The target is the EFTu-like domain of a Virgisporangium protein: MRGDHAAIVVGVGLFKRRSQELFSIPEPAAPQSAGFRLVVSDVFVIAQRGTVVTGTVEAGVLAMGARVTIERAGRPPLTAEVAAIEMVRRTVRSAAAGDSIGLLFKGLARGEVTAGDVVRT

The starting binder was a nanobody: QVQLVESGGGSVQAGGSLRLSCAASGYTSSLNGMGWFRQAPGKEREGVAALDIRDGTAYYADSVKGRFTVSLDNAKNTVYLQMNSLKPEDTALYYCAATSDANTLLVFKELYDYWGQGTQVTVSA

Folding the sequences together gives this model.
Amino acid sequence: MRGDHAAIVVGVGLFKRRSQELFSIPEPAAPQSAGFRLVVSDVFVIAQRGTVVTGTVEAGVLAMGARVTIERAGRPPLTAEVAAIEMVRRTVRSAAAGDSIGLLFKGLARGEVTAGDVVRT
Amino acid sequence: QVQLVESGGGSVQAGGSLRLSCAASGYTSSLNGMGWFRQAPGKEREGVAALDIRDGTAYYADSVKGRFTVSLDNAKNTVYLQMNSLKPEDTALYYCAATSDANTLLVFKELYDYWGQGTQVTVSA
Repeated sequence: MRGDHAAIVVGVGLFKRRSQELFSIPEPAAPQSAGFRLVVSDVFVIAQRGTVVTGTVEAGVLAMGARVTIERAGRPPLTAEVAAIEMVRRTVRSAAAGDSIGLLFKGLARGEVTAGDVVRT
Repeated sequence: QVQLVESGGGSVQAGGSLRLSCAASGYTSSLNGMGWFRQAPGKEREGVAALDIRDGTAYYADSVKGRFTVSLDNAKNTVYLQMNSLKPEDTALYYCAATSDANTLLVFKELYDYWGQGTQVTVSA
């Protein structure tokens, strides 16, 4: 029997605790698809590597390797994979709201993303 | 301790070509990237093209890809911008810029510590 439990104490002190979920908890279902949002500021193309977009994260968190949806005015949305995330003067594995970043996507053709498009999960 | 001098600007008609040059001098062995930015009246300065000196990777703004080519003569520490099929929208003051930063994506203007004074490009309809 394993009893390493986190207890939540509320001022009344009579609530049942659901502590055993900490030991056997599967990876929580993170709200990945509802979290991340970035409006594209600039778009650059790198021959044989892909497309880079820049912008400031408005909400949520994005990790390397995530798949995102790119909403485009007047065109169907795209799905793309994040191959790299950079900030000024550093490469990062994730980015969060308030960060100004560059996102490298593999496989996007030139002209498929434009400034003002929205990258989200 | 790095100086950048642009040249090659001028006036051309739409559809024409220009070649910009940017000669770097001073402590140039520390540079990792060189690039071109432009600023039209009333607009923000925007990236046009950049070259990673470490591996030769070229970056192009989507609006100029296929029309502009960035290149480097490493022996002369000179970066070029060949501009073909020019449009009136390309009218701007063009700046050469250089960075010693180790970023793998050379897309942020804040990475560039050295700037030239700019060369005017004017494209008439």

Residues are numbered sequentially along each chain, without an antibody numbering scheme. Every structure and every change in binding here came from a computational model, and none was measured.

The site had two sides. On one, the binder's framework residues Tyr60 and Asp62 made backbone hydrogen bonds to the target strand carrying Val43 and Val45. On the other, the binder's CDR3 loop lay across the target's Phe44, Val52 and Thr54 and its stretch from Glu86 to Arg90. Each trial was built on the best design so far, called the reference, and compared with it.

## Trial 1: positions 103 and 111

With N103L+L111G in place, the binder was predicted to outperform the reference. In CDR3, Asn103 had hydrogen-bonded to the target's Glu86 and nearby backbone, whereas leucine kept only the contact with Arg89. Glycine at 111 gave up most of leucine's contact with the target's Val88 and Arg89. Elsewhere, the binder's Ala58 gained a backbone hydrogen bond to the target's Ala47, and its Asp62 a salt bridge to the target's Arg110. The benefit may have come from this resettling, though neither substitution can be credited alone. Both were carried forward.

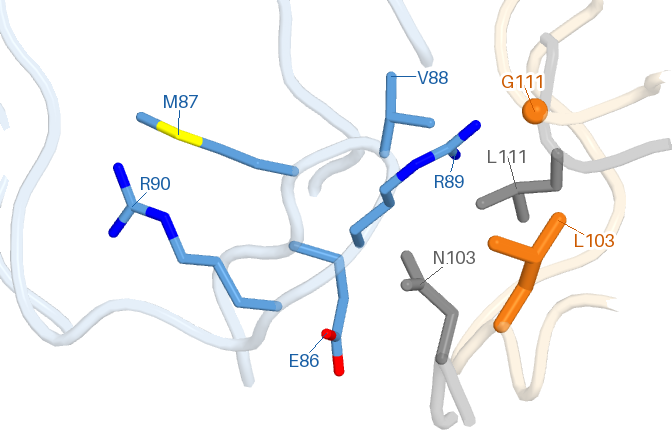
N103L+L111G beside target Glu86 to Arg90, with old side chains gray, new ones orange and target residues blue. Each close-up shows one of several predicted models, with close polar atoms joined by dashes; the text follows the consensus of the predictions, so the two can differ.

## Trial 2: positions 58 and 111

A58F+G111F came out as likely to bind far more loosely than the reference. Ala58, in CDR2, had bonded through its backbone, and Gly111 had only grazed the target. With two large rings added, the model could not place the binder reliably. Crowding at either position was possible, and the pair was dropped.

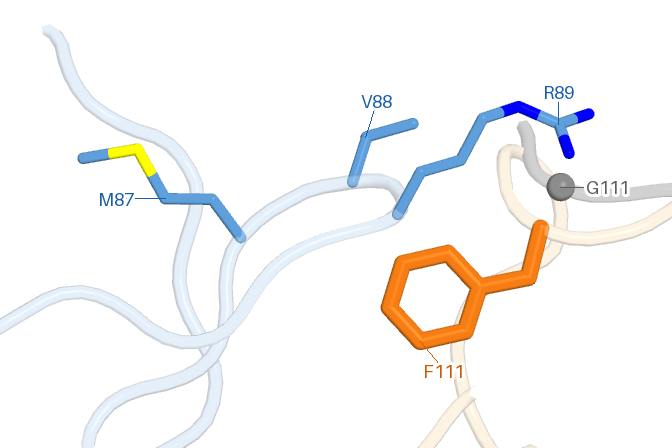
G111F beside target Met87, Val88 and Arg89.

## Trial 3: positions 107 and 108

Carrying V107L+F108R, the binder was expected to bind much worse. In CDR3, Val107 had rested against the target's Phe44, and Phe108 against its Met87, Val88 and Ile101. No dependable complex emerged. A charged arginine seems ill suited to that oily patch, although leucine was not tested separately. The reference stood.

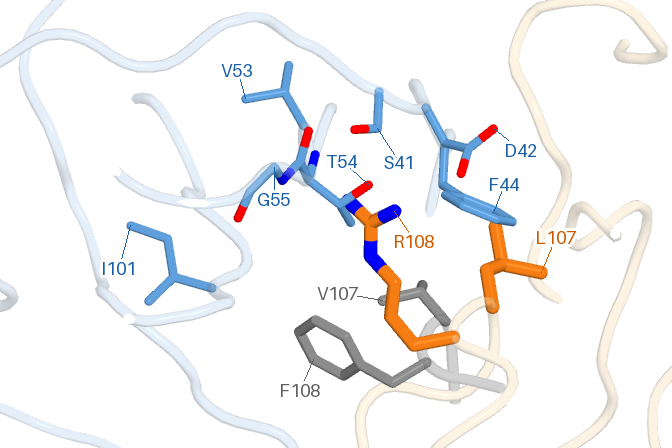
V107L+F108R laid onto the earlier pose, near target Phe44, Thr54 and Ile101.

## Trial 4: positions 102 and 103

The A102P+L103N complex was modelled as far less tight than the reference. Neither alanine nor proline at 102 held a steady contact. The restored asparagine only brushed the target's Arg89 and Arg90, without its original hydrogen bonds, and the binder's Asp62 lost its salt bridge. Proline restricts the backbone and may have altered CDR3. Neither change was kept.

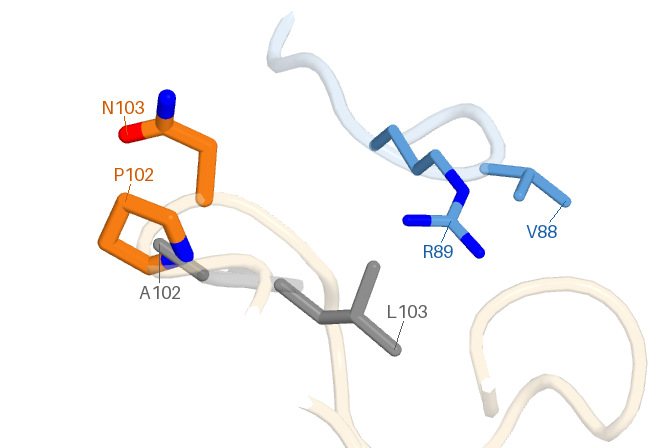
A102P+L103N beside target Val88 and Arg89.

## Trial 5: positions 104 and 105

In predicted binding, T104D+L105D was a large step backward. The binder's Thr104 had hydrogen-bonded to the target's Glu86, and its Leu105 had leaned on the same residue. Two aspartates beside that glutamate probably brought charge repulsion. The binder's position became uncertain, and the pair was discarded.

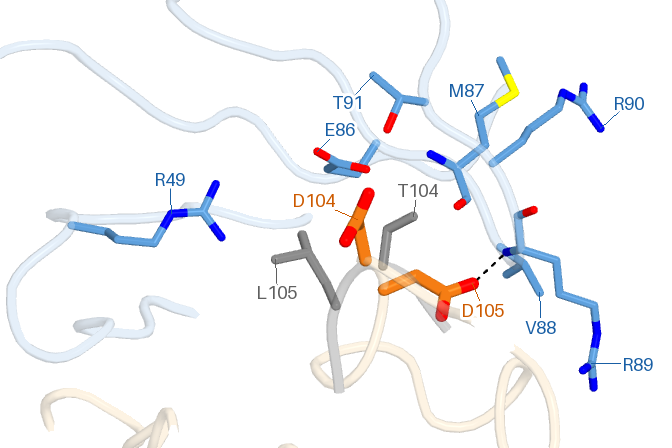
T104D+L105D near target Arg49, Glu86 and Arg90.

## Trial 6: positions 108 and 111

With F108A+G111S, the binder was predicted to fall far short of the reference. Alanine removed the ring that had covered the target's Met87, Val88 and Ile101, while serine added a hydroxyl where glycine had made little contact. No reliable arrangement was found. Lost hydrophobic contact was a plausible cause, though serine may have contributed. The reference stayed.

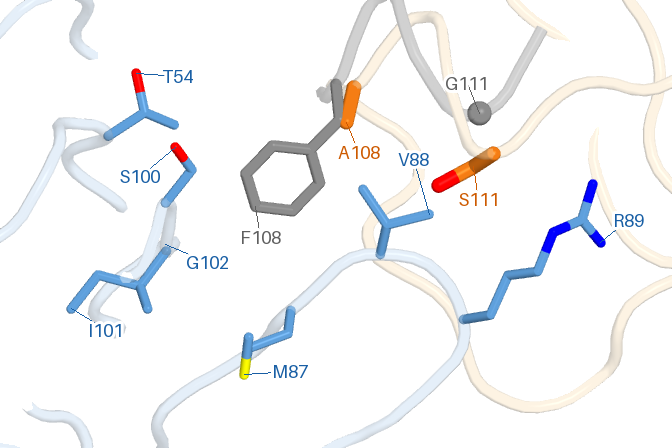
F108A+G111S near target Met87, Val88 and Ile101.

## Trial 7: position 101

D101Q was judged likely to be a far looser binder. Asp101, in CDR3, had formed a salt bridge with the target's Arg89. Glutamine can hydrogen-bond but is longer and uncharged, and with it the model settled on no convincing complex. This single substitution suggested that the charge pair mattered, and aspartate was retained.

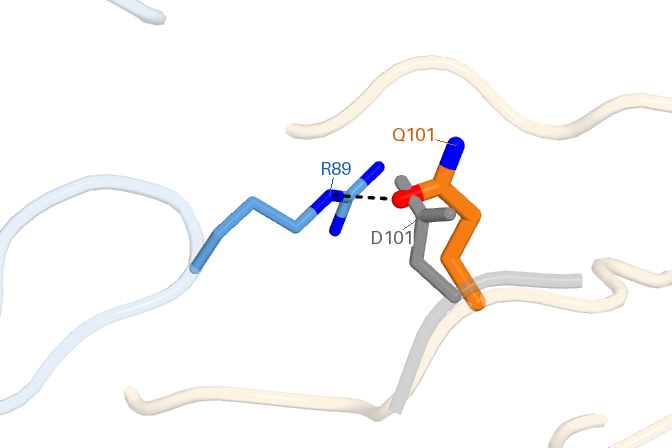
D101Q beside target Arg89.

## Trial 8: positions 58 and 105

Carrying A58L+L105H, the binder was expected to bind the target better. Histidine kept leucine's contact with the target's Glu86, reached Arg90, hydrogen-bonded to Thr91 and paired backbone to backbone with Val88. A ring able to donate and accept hydrogen bonds plausibly suited this polar edge. Leu58 only skimmed the target's Val45 to Ala47 in this model, and the binder's Asp62 lost its salt bridge. The contributions could not be separated, and the pair became the reference.

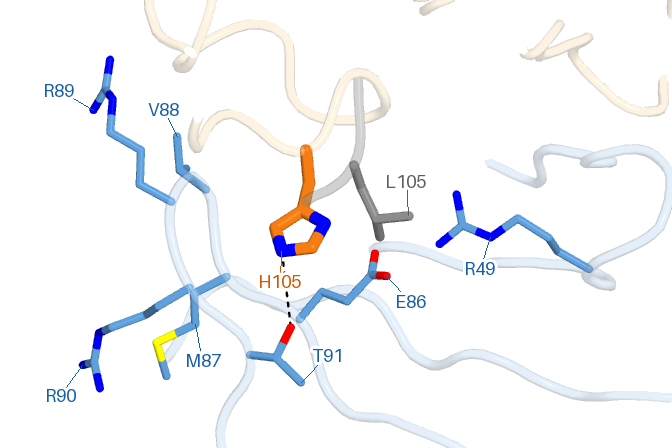
L105H beside target Glu86, Val88, Arg90 and Thr91.

## Trial 9: position 107

The V107Y complex was modelled as tighter than the reference. Valine had touched the target's Phe44, Val52 and Thr54. Tyrosine kept those contacts, extended to Ile46, Glu86 and Gly102, and hydrogen-bonded to Glu86. The binder's Ala61 also came against Phe44. Tyrosine appeared to meet two needs, with a ring for the hydrophobic strand surface and a hydroxyl for the acid beside it. It was carried forward.

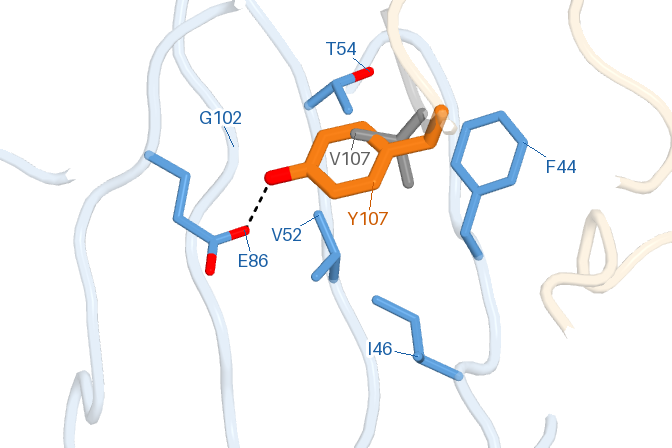
V107Y among target Phe44, Ile46, Val52, Thr54, Glu86 and Gly102.

## Trial 10: positions 58 and 107

For predicted binding, L58A+Y107V was a step backward. Valine retreated to the target's Phe44, Val52 and Thr54, losing the hydrogen bond to Glu86. Leu58 had shown a backbone bond to the target's Ala47 in the reference, and alanine made only faint contact there. The result agreed with the previous trial, and both reversions were rejected.

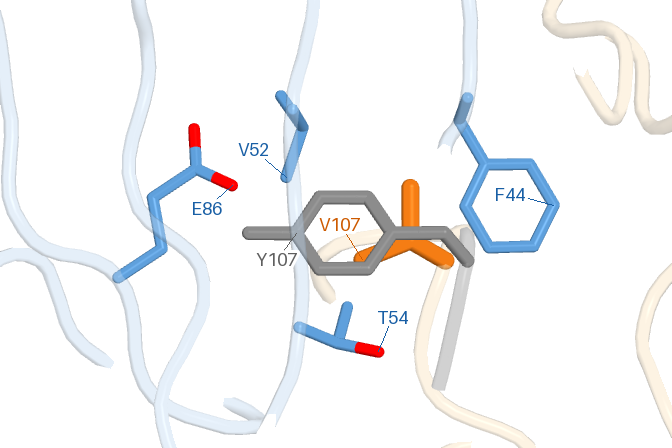
Y107V near target Phe44, Val52, Thr54 and Glu86, with the old binder laid onto the new pose.

## Trial 11: positions 111 and 112

With G111F+Y112R in place, the binder was predicted to underperform the reference by a wide margin. Gly111 had hardly met the target and Tyr112 had no steady contact, yet the variant could not be positioned with confidence. Lost contacts did not explain this, though a change in CDR3 shape might. The pair was set aside.

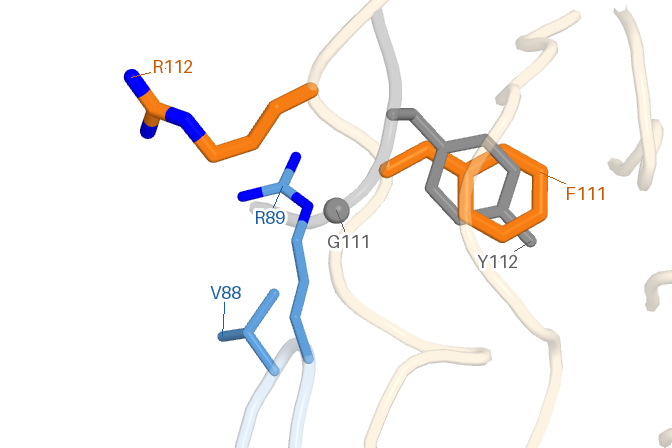
G111F+Y112R laid onto the earlier pose, near target Val88 and Arg89.

## Trial 12: position 107

Y107S came out as likely to bind far more loosely. Serine kept a hydroxyl but lacked the ring that had spanned the target's Phe44, Ile46 and Val52, and no dependable complex formed. Since valine had supported one, hydrophobic contact seemed the basic requirement here. Tyrosine stayed.

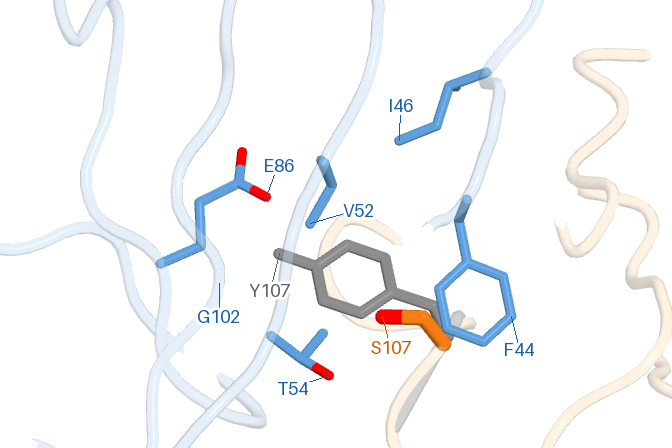
Y107S laid onto the earlier pose, near target Phe44, Ile46, Val52 and Glu86.

## Trial 13: positions 107 and 111

Carrying Y107E+G111S, the binder was expected to bind much worse, and its placement was uncertain. Glutamate would put a negative charge on the hydrophobic patch, near the target's Glu86, which tyrosine had hydrogen-bonded. That looked unfavorable, though the effect of Ser111 was not isolated. Neither was kept.

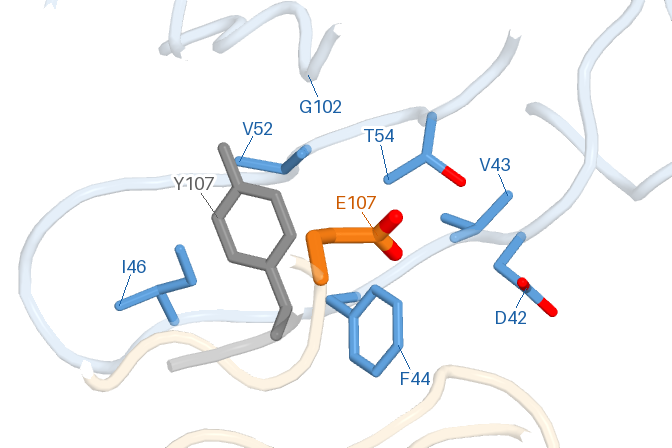
Y107E laid onto the earlier pose, near target Asp42, Phe44 and Val52.

## Trial 14: positions 101 and 103

The D101S+L103R complex was modelled as far less tight than the reference. Arginine kept leucine's contact with the target's Arg89 and added a salt bridge to Glu86 and a hydrogen bond to the Met87 backbone. Serine, however, lost aspartate's salt bridge to Arg89 and made no steady contact. Together with D101Q, this suggested a loss that the new bonds could not repay. The reference held.

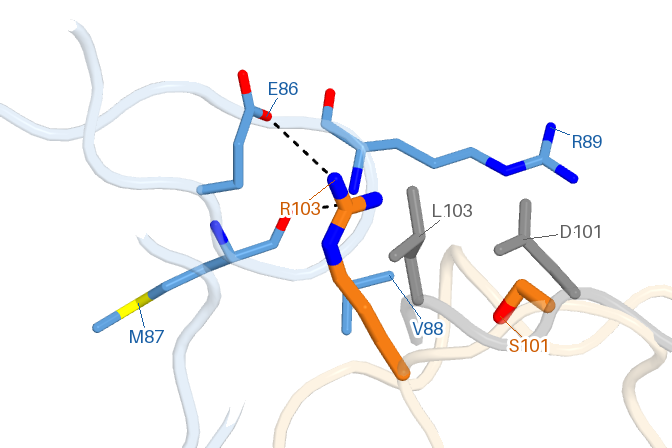
D101S+L103R beside target Glu86 to Arg89, with the old binder laid onto the new pose.

## Trial 15: positions 103 and 107

In predicted binding, L103W+Y107S was a large step backward. Tryptophan replaced the leucine lying against the target's Arg89, serine removed the tyrosine ring, and no trustworthy complex resulted. Y107S alone had done the same, so little could be learned about tryptophan. Both were dropped.

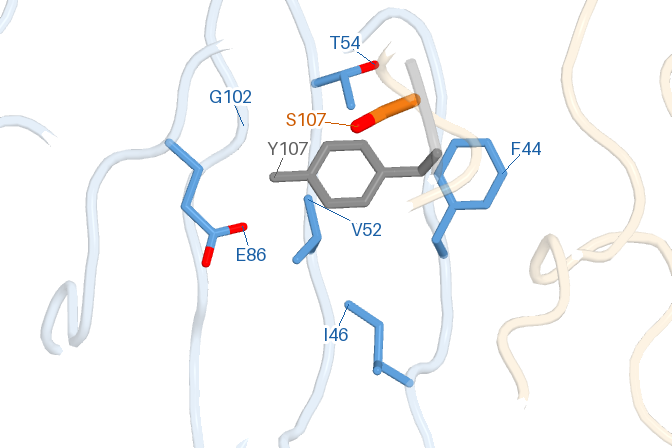
Y107S laid onto the earlier pose, near target Phe44, Thr54 and Glu86.

## Trial 16: position 111

With G111M, the binder was predicted to fall well below the reference, and the model could not seat it reliably. Glycine had only brushed the target's Val88 and Arg89. Bulk alone was an incomplete explanation, since the starting design had accommodated leucine here. The altered loop may have relied on glycine's backbone freedom, and glycine remained.

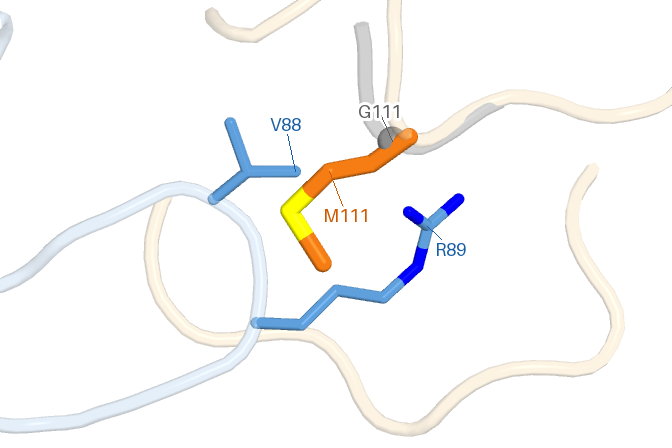
G111M laid onto the earlier pose, beside target Val88 and Arg89.

## Trial 17: positions 58 and 107

L58I+Y107K was judged likely to bind far more loosely, with no convincing complex. Lysine might have paired with the target's Glu86, but it would bring charge onto the hydrophobic surface tyrosine had covered. Isoleucine's branching could also have disturbed the backbone bond from 58 to the target's Ala47. The reference was unchanged.

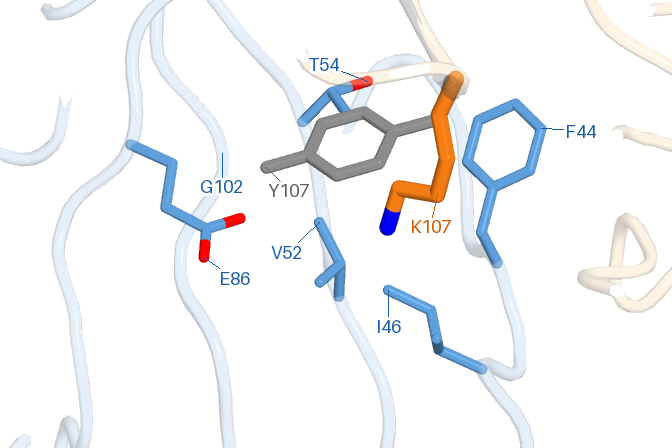
Y107K laid onto the earlier pose, near target Phe44, Val52 and Glu86.

## Trial 18: positions 59 and 108

Carrying Y59I+F108W, the binder was expected to bind about as well as the reference. In CDR2, isoleucine kept tyrosine's contact with the target's Ile46 and added Phe44. Tryptophan kept phenylalanine's contacts and added the target's Thr54 and Gly102, while the binder's His105 lost a hydrogen bond to Glu86. The hydrophobic replacements seemed tolerated but brought no net gain, and were not adopted.

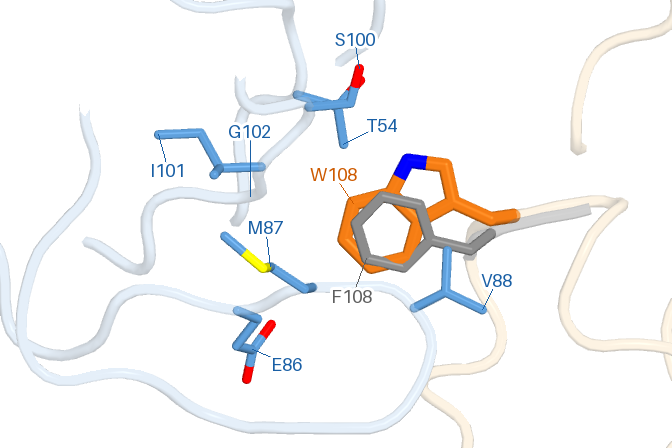
F108W among target Thr54, Met87, Val88, Ile101 and Gly102.

## What the predictions favor

The best design came from trial 9. It carried A58L+N103L+L105H+V107Y+L111G and was predicted to bind far better than the start, with a confidently modelled interface.

Its sequence was: QVQLVESGGGSVQAGGSLRLSCAASGYTSSLNGMGWFRQAPGKEREGVAALDIRDGTLYYADSVKGRFTVSLDNAKNTVYLQMNSLKPEDTALYYCAATSDALTHLYFKEGYDYWGQGTQVTVSA

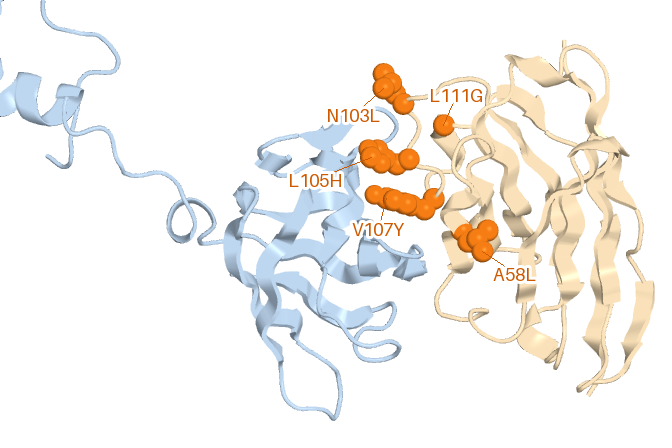
The final complex, with the target pale blue, the binder pale orange and side chains that differ from the start as orange spheres.

The predictions favor a binder that pairs its backbone with the target's Val43, Val45 and Ala47, through positions 62, 60 and 58, and covers the neighboring hydrophobic surface with CDR3. Position 107 did best as tyrosine, lying over the target's Phe44, Ile46 and Val52 and bonding to Glu86. Position 108 appeared to need a large aromatic side chain against the target's Met87, Val88 and Ile101.

Around that core, the predictions favor aspartate at 101, which joined the binder's Asp113 in pairing with the target's Arg89, and glycine at 111. Histidine at 105 and leucines at 58 and 103 are also worth keeping, though each arrived with another substitution. The predictions argue against removing the charge at 101 or putting serine at 107 or methionine at 111. On the weaker evidence of paired substitutions, they also argue against charged side chains at 107 or 108, alanine at 108, and acids facing the target's Glu86.